# Nanobody designs against an ArsC family reductase

The target is an ArsC family reductase: MTLTLYGIRPCDTVKKARHWLDTRNIEYRFHDFRVDGLAPALLQSWLDRKGHEALINRRSTTWRGLSDTARAGLNREHALTLILANPTLIKRPVLTGPDLLLIGFDEKAYARLTTD

Starting nanobody: EVQLVESGGGLVQPGGSLTLSCAASGFTVSSSLIAWYRQAPGKKRELVAGIAKSGFTFYMDSVKGRFTISRDNAKNSVYLQMNSLRAEDTAVYYCARIDVGRDPGGAFSFSWGQGTLVTVSS

All structures and outcomes here come from comparing computer predictions of the complex, not from measurement.

## F108M

Binder F108, in CDR3 (numbering runs sequentially along each chain), rests against target L66, A70 and L82. With methionine there, the modelled interaction gets weaker than in the starting design. The nanobody docks differently, with M108 against target L84 and P87 and a main-chain hydrogen bond to target L38. The ring probably helps hold the original orientation.

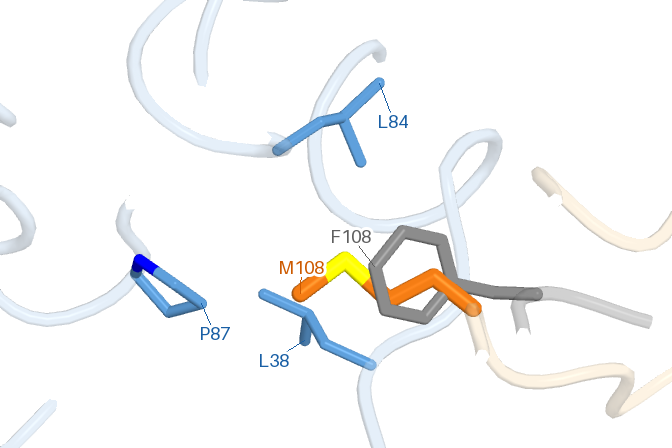
F108M with the old binder overlaid on the new pose, showing the old side chain in gray, the new one in orange and target L38, L84 and P87 in blue. Here and below, any dashes link polar atoms that lie close in one sampled model; the text follows the consensus of the predictions, so the two can differ.

## F108L

Leucine replaces the same ring beside target L66, A70 and L82. This is predicted to impair binding severely. No reliable placement emerges, which suggests that hydrophobicity alone cannot substitute for the shape of phenylalanine.

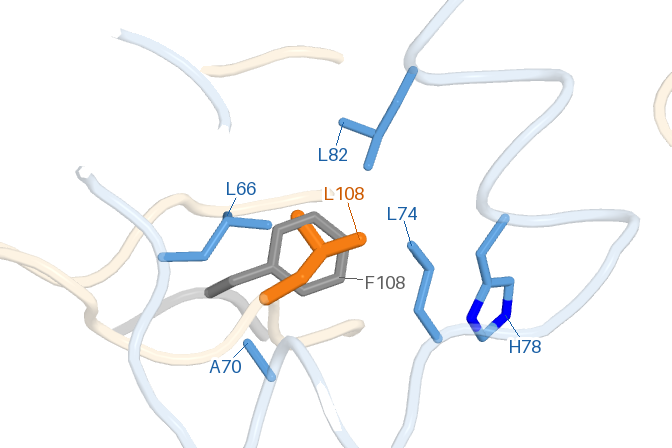
F108L overlaid on the earlier pose, with target L66, A70, L74, H78 and L82.

## A52L

In CDR2, binder A52 only grazes target A85. Enlarging it to leucine makes the modelled interaction much weaker. The complex has no dependable arrangement, possibly because a larger side chain lacks room against the target helix.

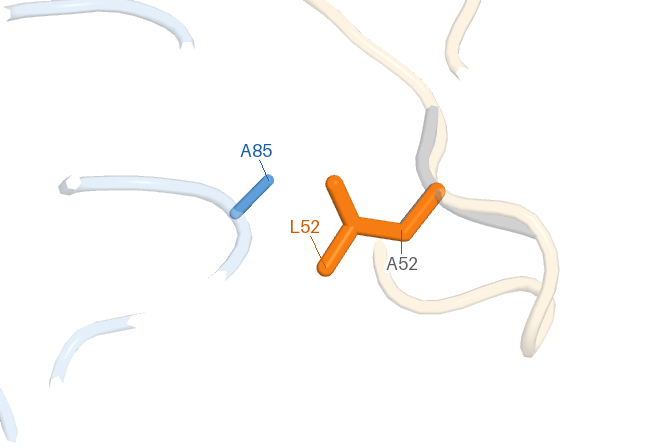
A52L overlaid on the earlier pose, beside target A85.

## L33T+G106R+F108W

Binder L33, in CDR1, lies against target T81 and A85, binder G106 shares a main-chain hydrogen bond with target S67, and binder F108 covers target L66, A70 and L82. Mutating all three is predicted to impair binding. In a new orientation, T33 brushes target T81 and R106 brushes target L38. W108 meets target L38, L43, L84 and P87 and hydrogen-bonds to the L84 backbone. The larger ring may prefer this other patch, but the mutations' effects cannot be separated here.

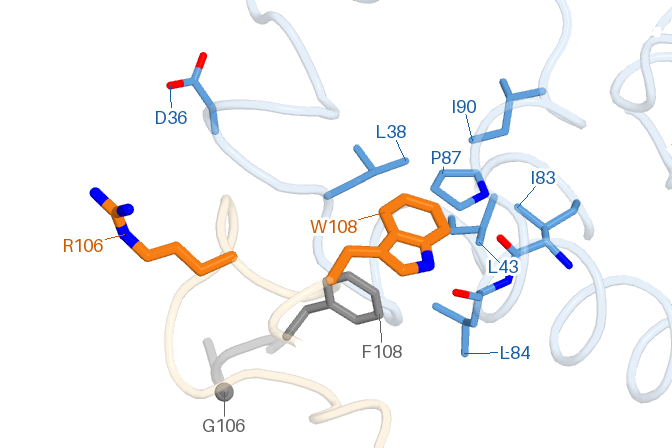
F108W and G106R, with the old binder overlaid on the new pose, near target D36, L38, L43, I83, L84, P87 and I90.

## F58L+Y59F+I98K

In the binder's CDR2, F58 sits on target T81, L84 and A85 and Y59 grazes target P40, while I98 in CDR3 just reaches target T81 and L82. The modelled interaction gets weaker with this combination. The nanobody reorients, putting L58 on target T81 and L82, K98 on target L84, and the F59 backbone in hydrogen bonds with target S67. These contacts apparently do not make up for the original fit.

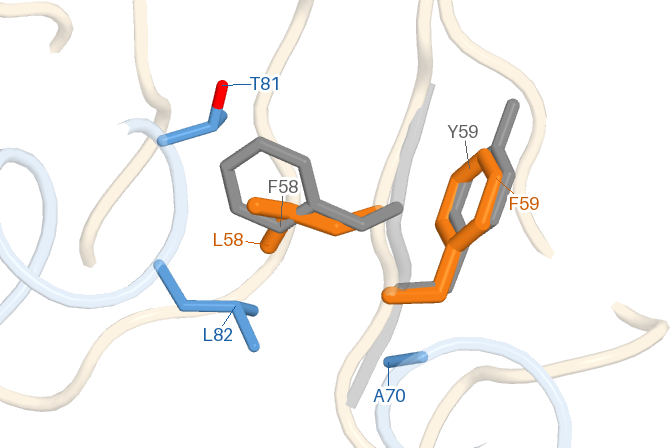
F58L and Y59F, with the old binder overlaid on the new pose, near target A70, T81 and L82.

## G106R

Binder G106, whose main chain pairs with that of target S67, becomes arginine on its own. This is predicted to improve binding, and it replaces the starting design as the best design so far.

R106 still bonds to target S67 through its backbone, but the nanobody shifts. Binder F56 gains target A85, and framework D61 meets target P40 and hydrogen-bonds to the backbone of target A41. Binder L33 leaves target T81, and binder L47 leaves target E77 and L80. No salt bridge appears for the arginine, so the benefit may come from the adjusted seating, perhaps because losing glycine restricts the loop.

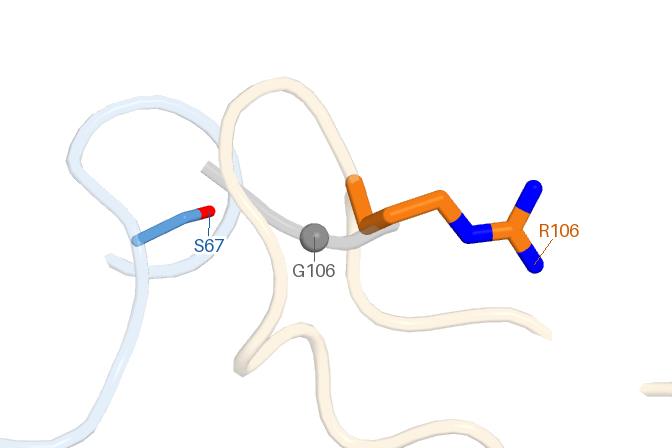
G106R, with the old binder overlaid on the new pose, beside target S67.

## K53S+A107P+F110I

With G106R carried forward, binder K53 has no lasting target contact, A107 grazes target T69 and A70, and F110 grazes target H78. Together the mutations make the modelled interaction much weaker. S53 stays free, P107 settles on target T69 and I110 on target H78, while binder F108 loses target T81. The contacts hardly explain so large a loss, though proline or the missing ring could distort CDR3.

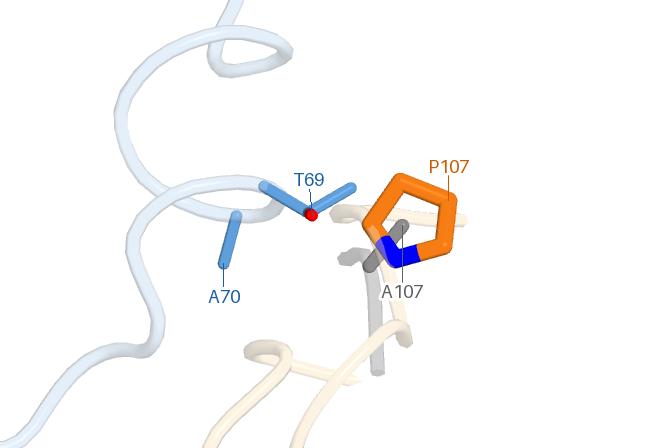
A107P beside target T69 and A70.

## F58L

In the best design so far, binder F58 lies on target L84 and A85. Leucine here is predicted to impair binding sharply. No convincing docking remains, suggesting that the broad ring covers this helix surface in a way leucine cannot.

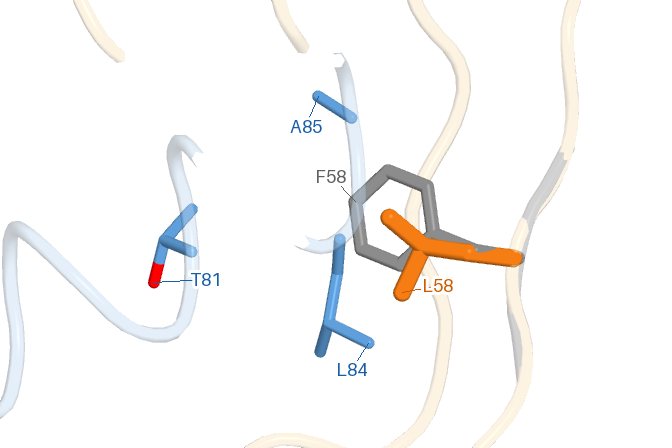
F58L overlaid on the earlier pose, with target T81, L84 and A85.

## Y59E

Binder Y59 makes only glancing contact with target P40. As glutamate, it leaves the modelled interaction far weaker. The nanobody's position becomes uncertain, which that small contact does not explain. A negative charge may be poorly tolerated here, or CDR2 may lose internal support.

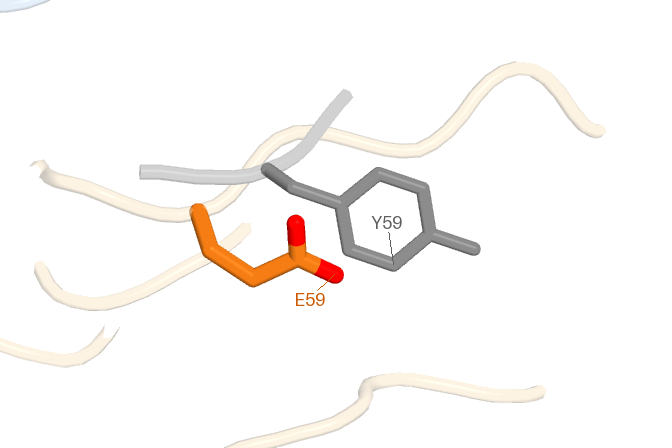
Y59E, with no target residue close enough to be drawn.

## V100M

Binder V100, in CDR3, nestles against target L66 and L82. The modelled interaction gets weaker with methionine. The pose shifts, taking M100 to target P40 and L84, while binder F56 loses target A85 and binder D61 loses target P40 and A41. A short, branched side chain probably fits the original spot better.

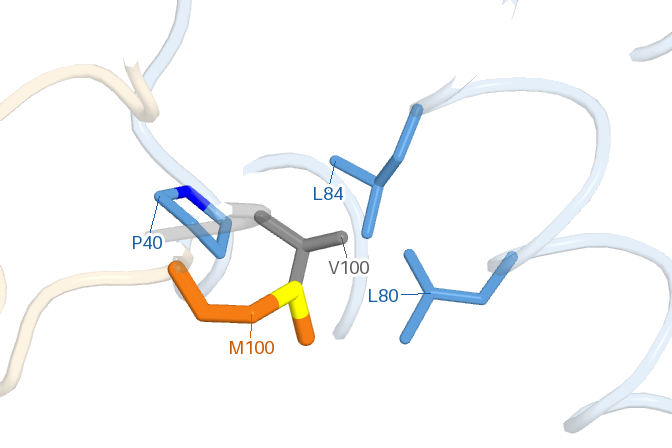
V100M, with the old binder overlaid on the new pose, near target P40, L80 and L84.

## F56L+F108N+F110L

Three binder rings change: F56 on target A85 and P87, F108 on target H78 and T81, and F110 at the edge of target H78. The set is predicted to impair binding greatly. It yields no trustworthy pose. Losing so much aromatic surface is a plausible cause, although no single mutation can be blamed.

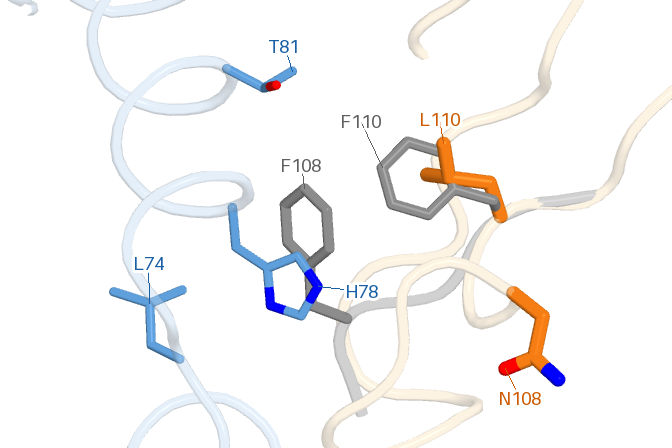
F108N and F110L overlaid on the earlier pose, with target L74, H78 and T81.

## L33I

Binder L33 contacts target A85 in the best design so far. Swapping it for its isomer isoleucine weakens the modelled interaction. I33 lies on target T81 in a different docking arrangement, so branching nearer the backbone may be enough to disturb the fit.

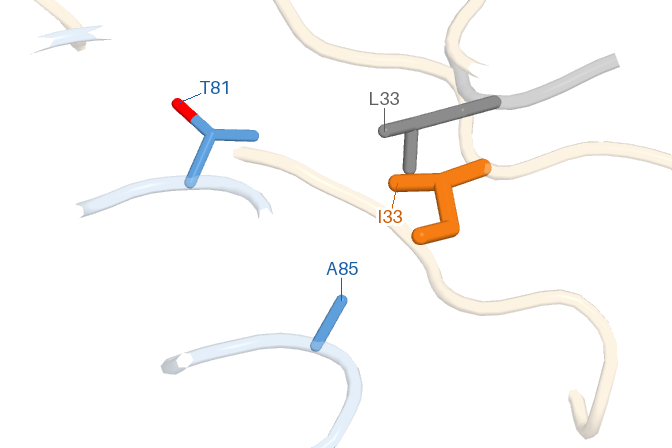
L33I beside target T81 and A85.

## F108W

Binder F108, resting on target H78 and T81, becomes tryptophan with no accompanying mutation. The change is predicted to impair binding. The nanobody reorients so that W108 meets target L38, P40, L43, L84 and P87 and hydrogen-bonds to the L84 backbone. Tryptophan reaches much the same patch in L33T+G106R+F108W, suggesting that it finds good local contacts at the expense of the whole interface.

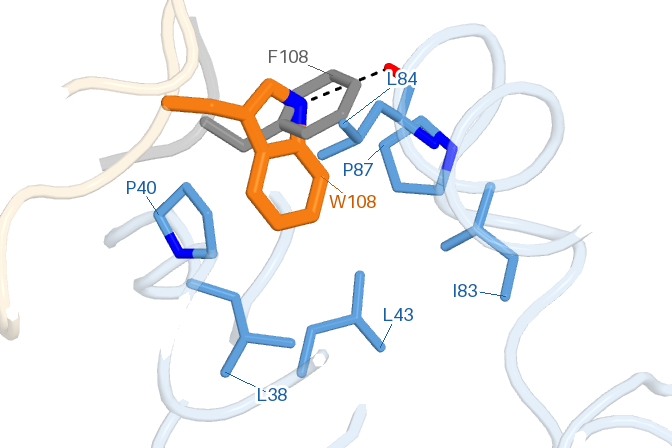
F108W, with the old binder overlaid on the new pose, near target L38, P40, L43, I83, L84 and P87.

## G101W+D103H+R106W

The backbones of binder G101 and R106 hydrogen-bond to target S67, which binder D103 lightly touches. With all three replaced, the modelled interaction gets weaker. W101 and H103 find no stable partner, and W106 only brushes target T62 and L66. The nanobody slides, restoring binder L47 to target E77, L80 and T81 but losing the contacts that binder F56 and D61 gained with G106R. Bulky rings probably keep the loop's backbone from approaching target S67.

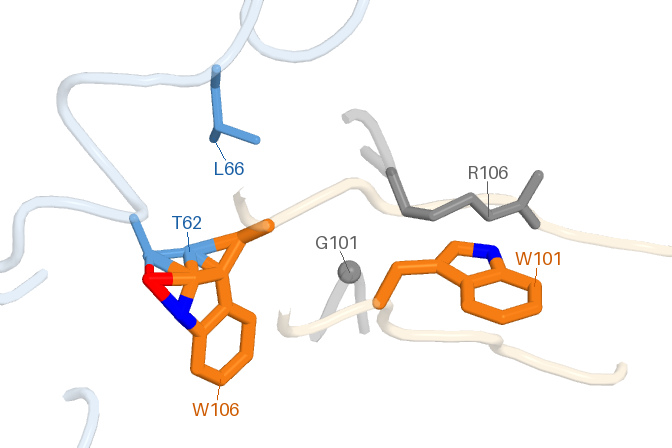
R106W and G101W, with the old binder overlaid on the new pose, near target T62 and L66.

## R102H

Binder R102 skims target T62, G65, L66 and S67. Histidine in its place is predicted to impair binding. H102 rests on target G65 and hydrogen-bonds to its backbone. Binder F108 trades target T81 for A70 and L82, while binder I98 picks up target T81. The added contacts do not account for the loss, though the rearrangement of CDR3 may carry a cost.

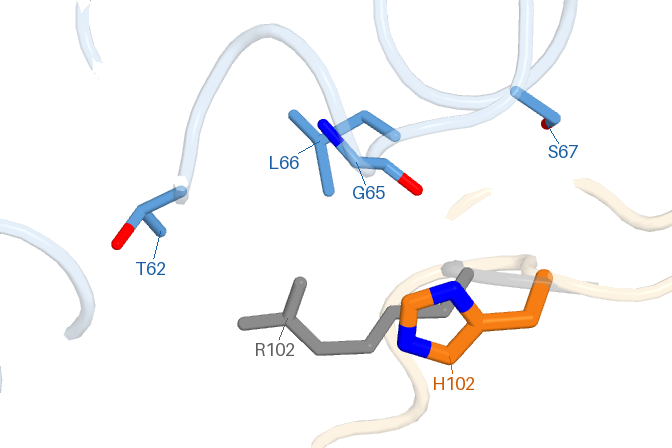
R102H beside target T62, G65, L66 and S67.

## F58V+V100Y+G101I

Binder F58 covers target L84 and A85, V100 meets target L66 and L82, and G101 hydrogen-bonds to target S67. The modelled interaction becomes much weaker when all three change. No credible pose is found, probably because the CDR2 and CDR3 contacts are disturbed at once.

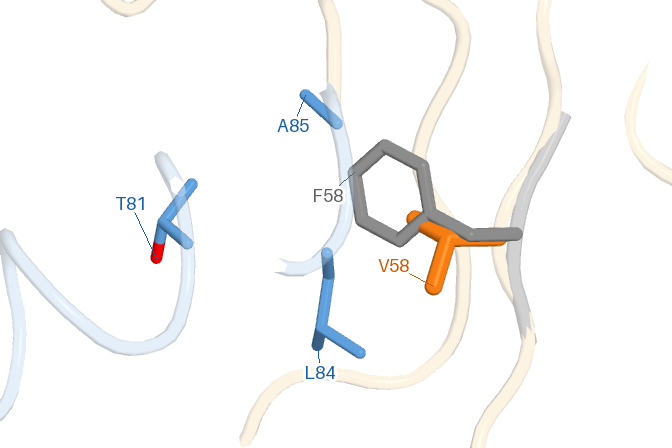
F58V overlaid on the earlier pose, with target T81, L84 and A85.

## F110Q

Binder F110 has only marginal contact with target H78. Glutamine here is predicted to impair binding heavily. The nanobody docks differently, and Q110 has no consistent target contact. The ring may matter mainly as a support for the shape of CDR3.

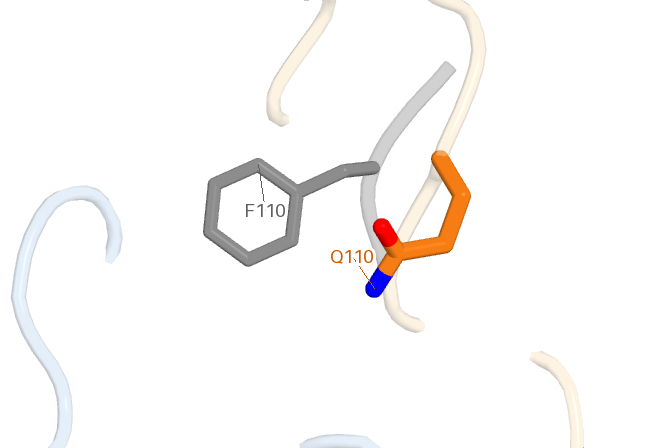
F110Q, with the old binder overlaid on the new pose and no target residue near enough to be drawn.

## F56L+Y59R+F110Y

Binder F56 lies on target A85 and P87, while Y59 grazes target P40 and F110 grazes target H78. The modelled interaction gets stronger, and these mutations join G106R in the best design so far.

L56 keeps target P87, and R59 and Y110 retain the same light contacts as their predecessors. Binder A52 now sits against target A85, and binder D61 against target A41. A smaller residue at 56 may let CDR2 settle closer while tyrosine preserves the ring at 110, but none of these mutations is tested alone.

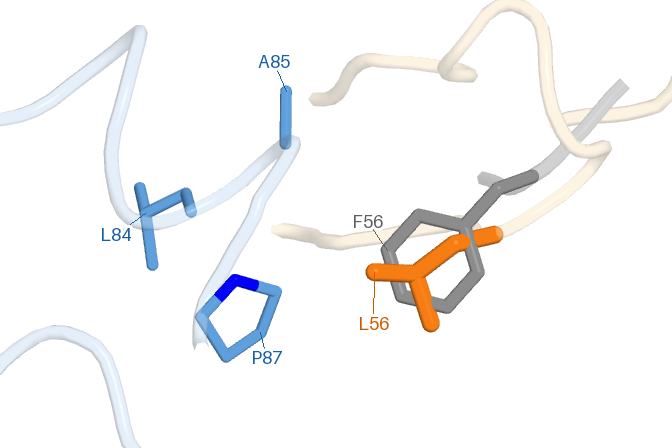
F56L beside target L84, A85 and P87.

## R102W+G105S+F108M

Binder R102 skims target T62, G65, L66 and S67, G105 grazes target S67 and T69, and F108 rests on target H78 and T81. This combination is predicted to impair binding relative to the best design so far. W102 has no lasting contact, S105 brushes target T69, and M108 covers target H78, T81 and L82. Binder G101 and R106 each lose a hydrogen bond to target S67, and binder D61 no longer presses against target A41. The looser hold on the target loop is a likely contributor.

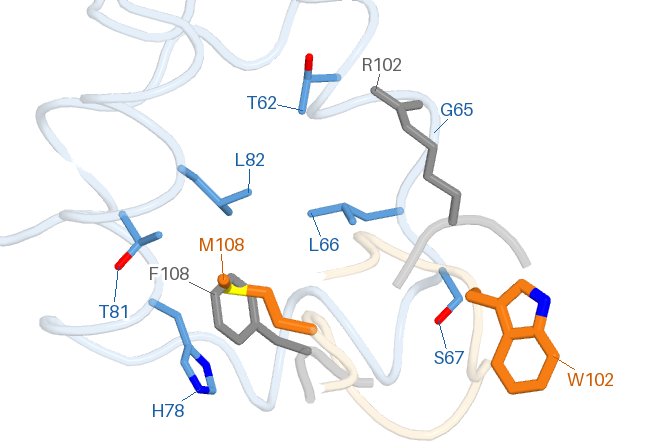
F108M and R102W with target T62, G65, L66, S67, H78, T81 and L82.

## F56L+Y59R+G106R+F110Y

The best design overall carries these four mutations, and its modelled interaction is much stronger than that of the starting nanobody.

Final sequence: EVQLVESGGGLVQPGGSLTLSCAASGFTVSSSLIAWYRQAPGKKRELVAGIAKSGLTFRMDSVKGRFTISRDNAKNSVYLQMNSLRAEDTAVYYCARIDVGRDPGRAFSYSWGQGTLVTVSS

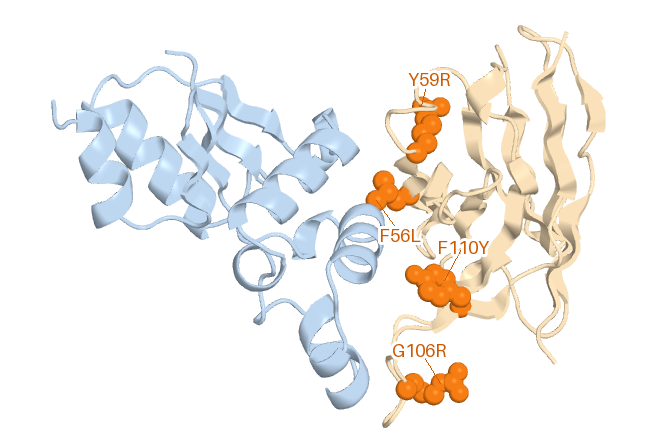
The whole final complex, with the target in pale blue, the binder in pale orange and the side chains of F56L+Y59R+G106R+F110Y as orange spheres.

The predictions favor a binder that lays closely fitted hydrophobic side chains along the target's helical surface from H78 to P87. Binder F58 covers target L84 and A85, and binder F108 covers target H78 and T81, with phenylalanine preferred to every replacement tried at either position. Around them, the preferences are leucine at binder 33 and a small alanine at 52 against target A85, and a compact valine at 100 against target L66 and L82. Leucine at binder 56 suffices for target P87 in the final combination.

The favored polar contacts rely on backbone atoms. Binder G101 and R106 hold target S67 through their main chains, and binder D61 bonds to the backbone of target A41, beside binder M60 on target P40. Arginine is preferred to glycine at binder 106. Lightly contacting positions matter too: the predictions favor an aromatic ring at binder 110, and accept tyrosine or, in the final combination, arginine at 59.

For predicted binding, the changes to avoid are glutamate at binder 59, added bulk at 52 or 100, and large rings in the CDR3 stretch facing target S67. New contacts at a mutated residue are a poor guide on their own, since every design that adopts a wholly different pose has a weaker modelled interaction, while the gains come with the pose kept or only shifted.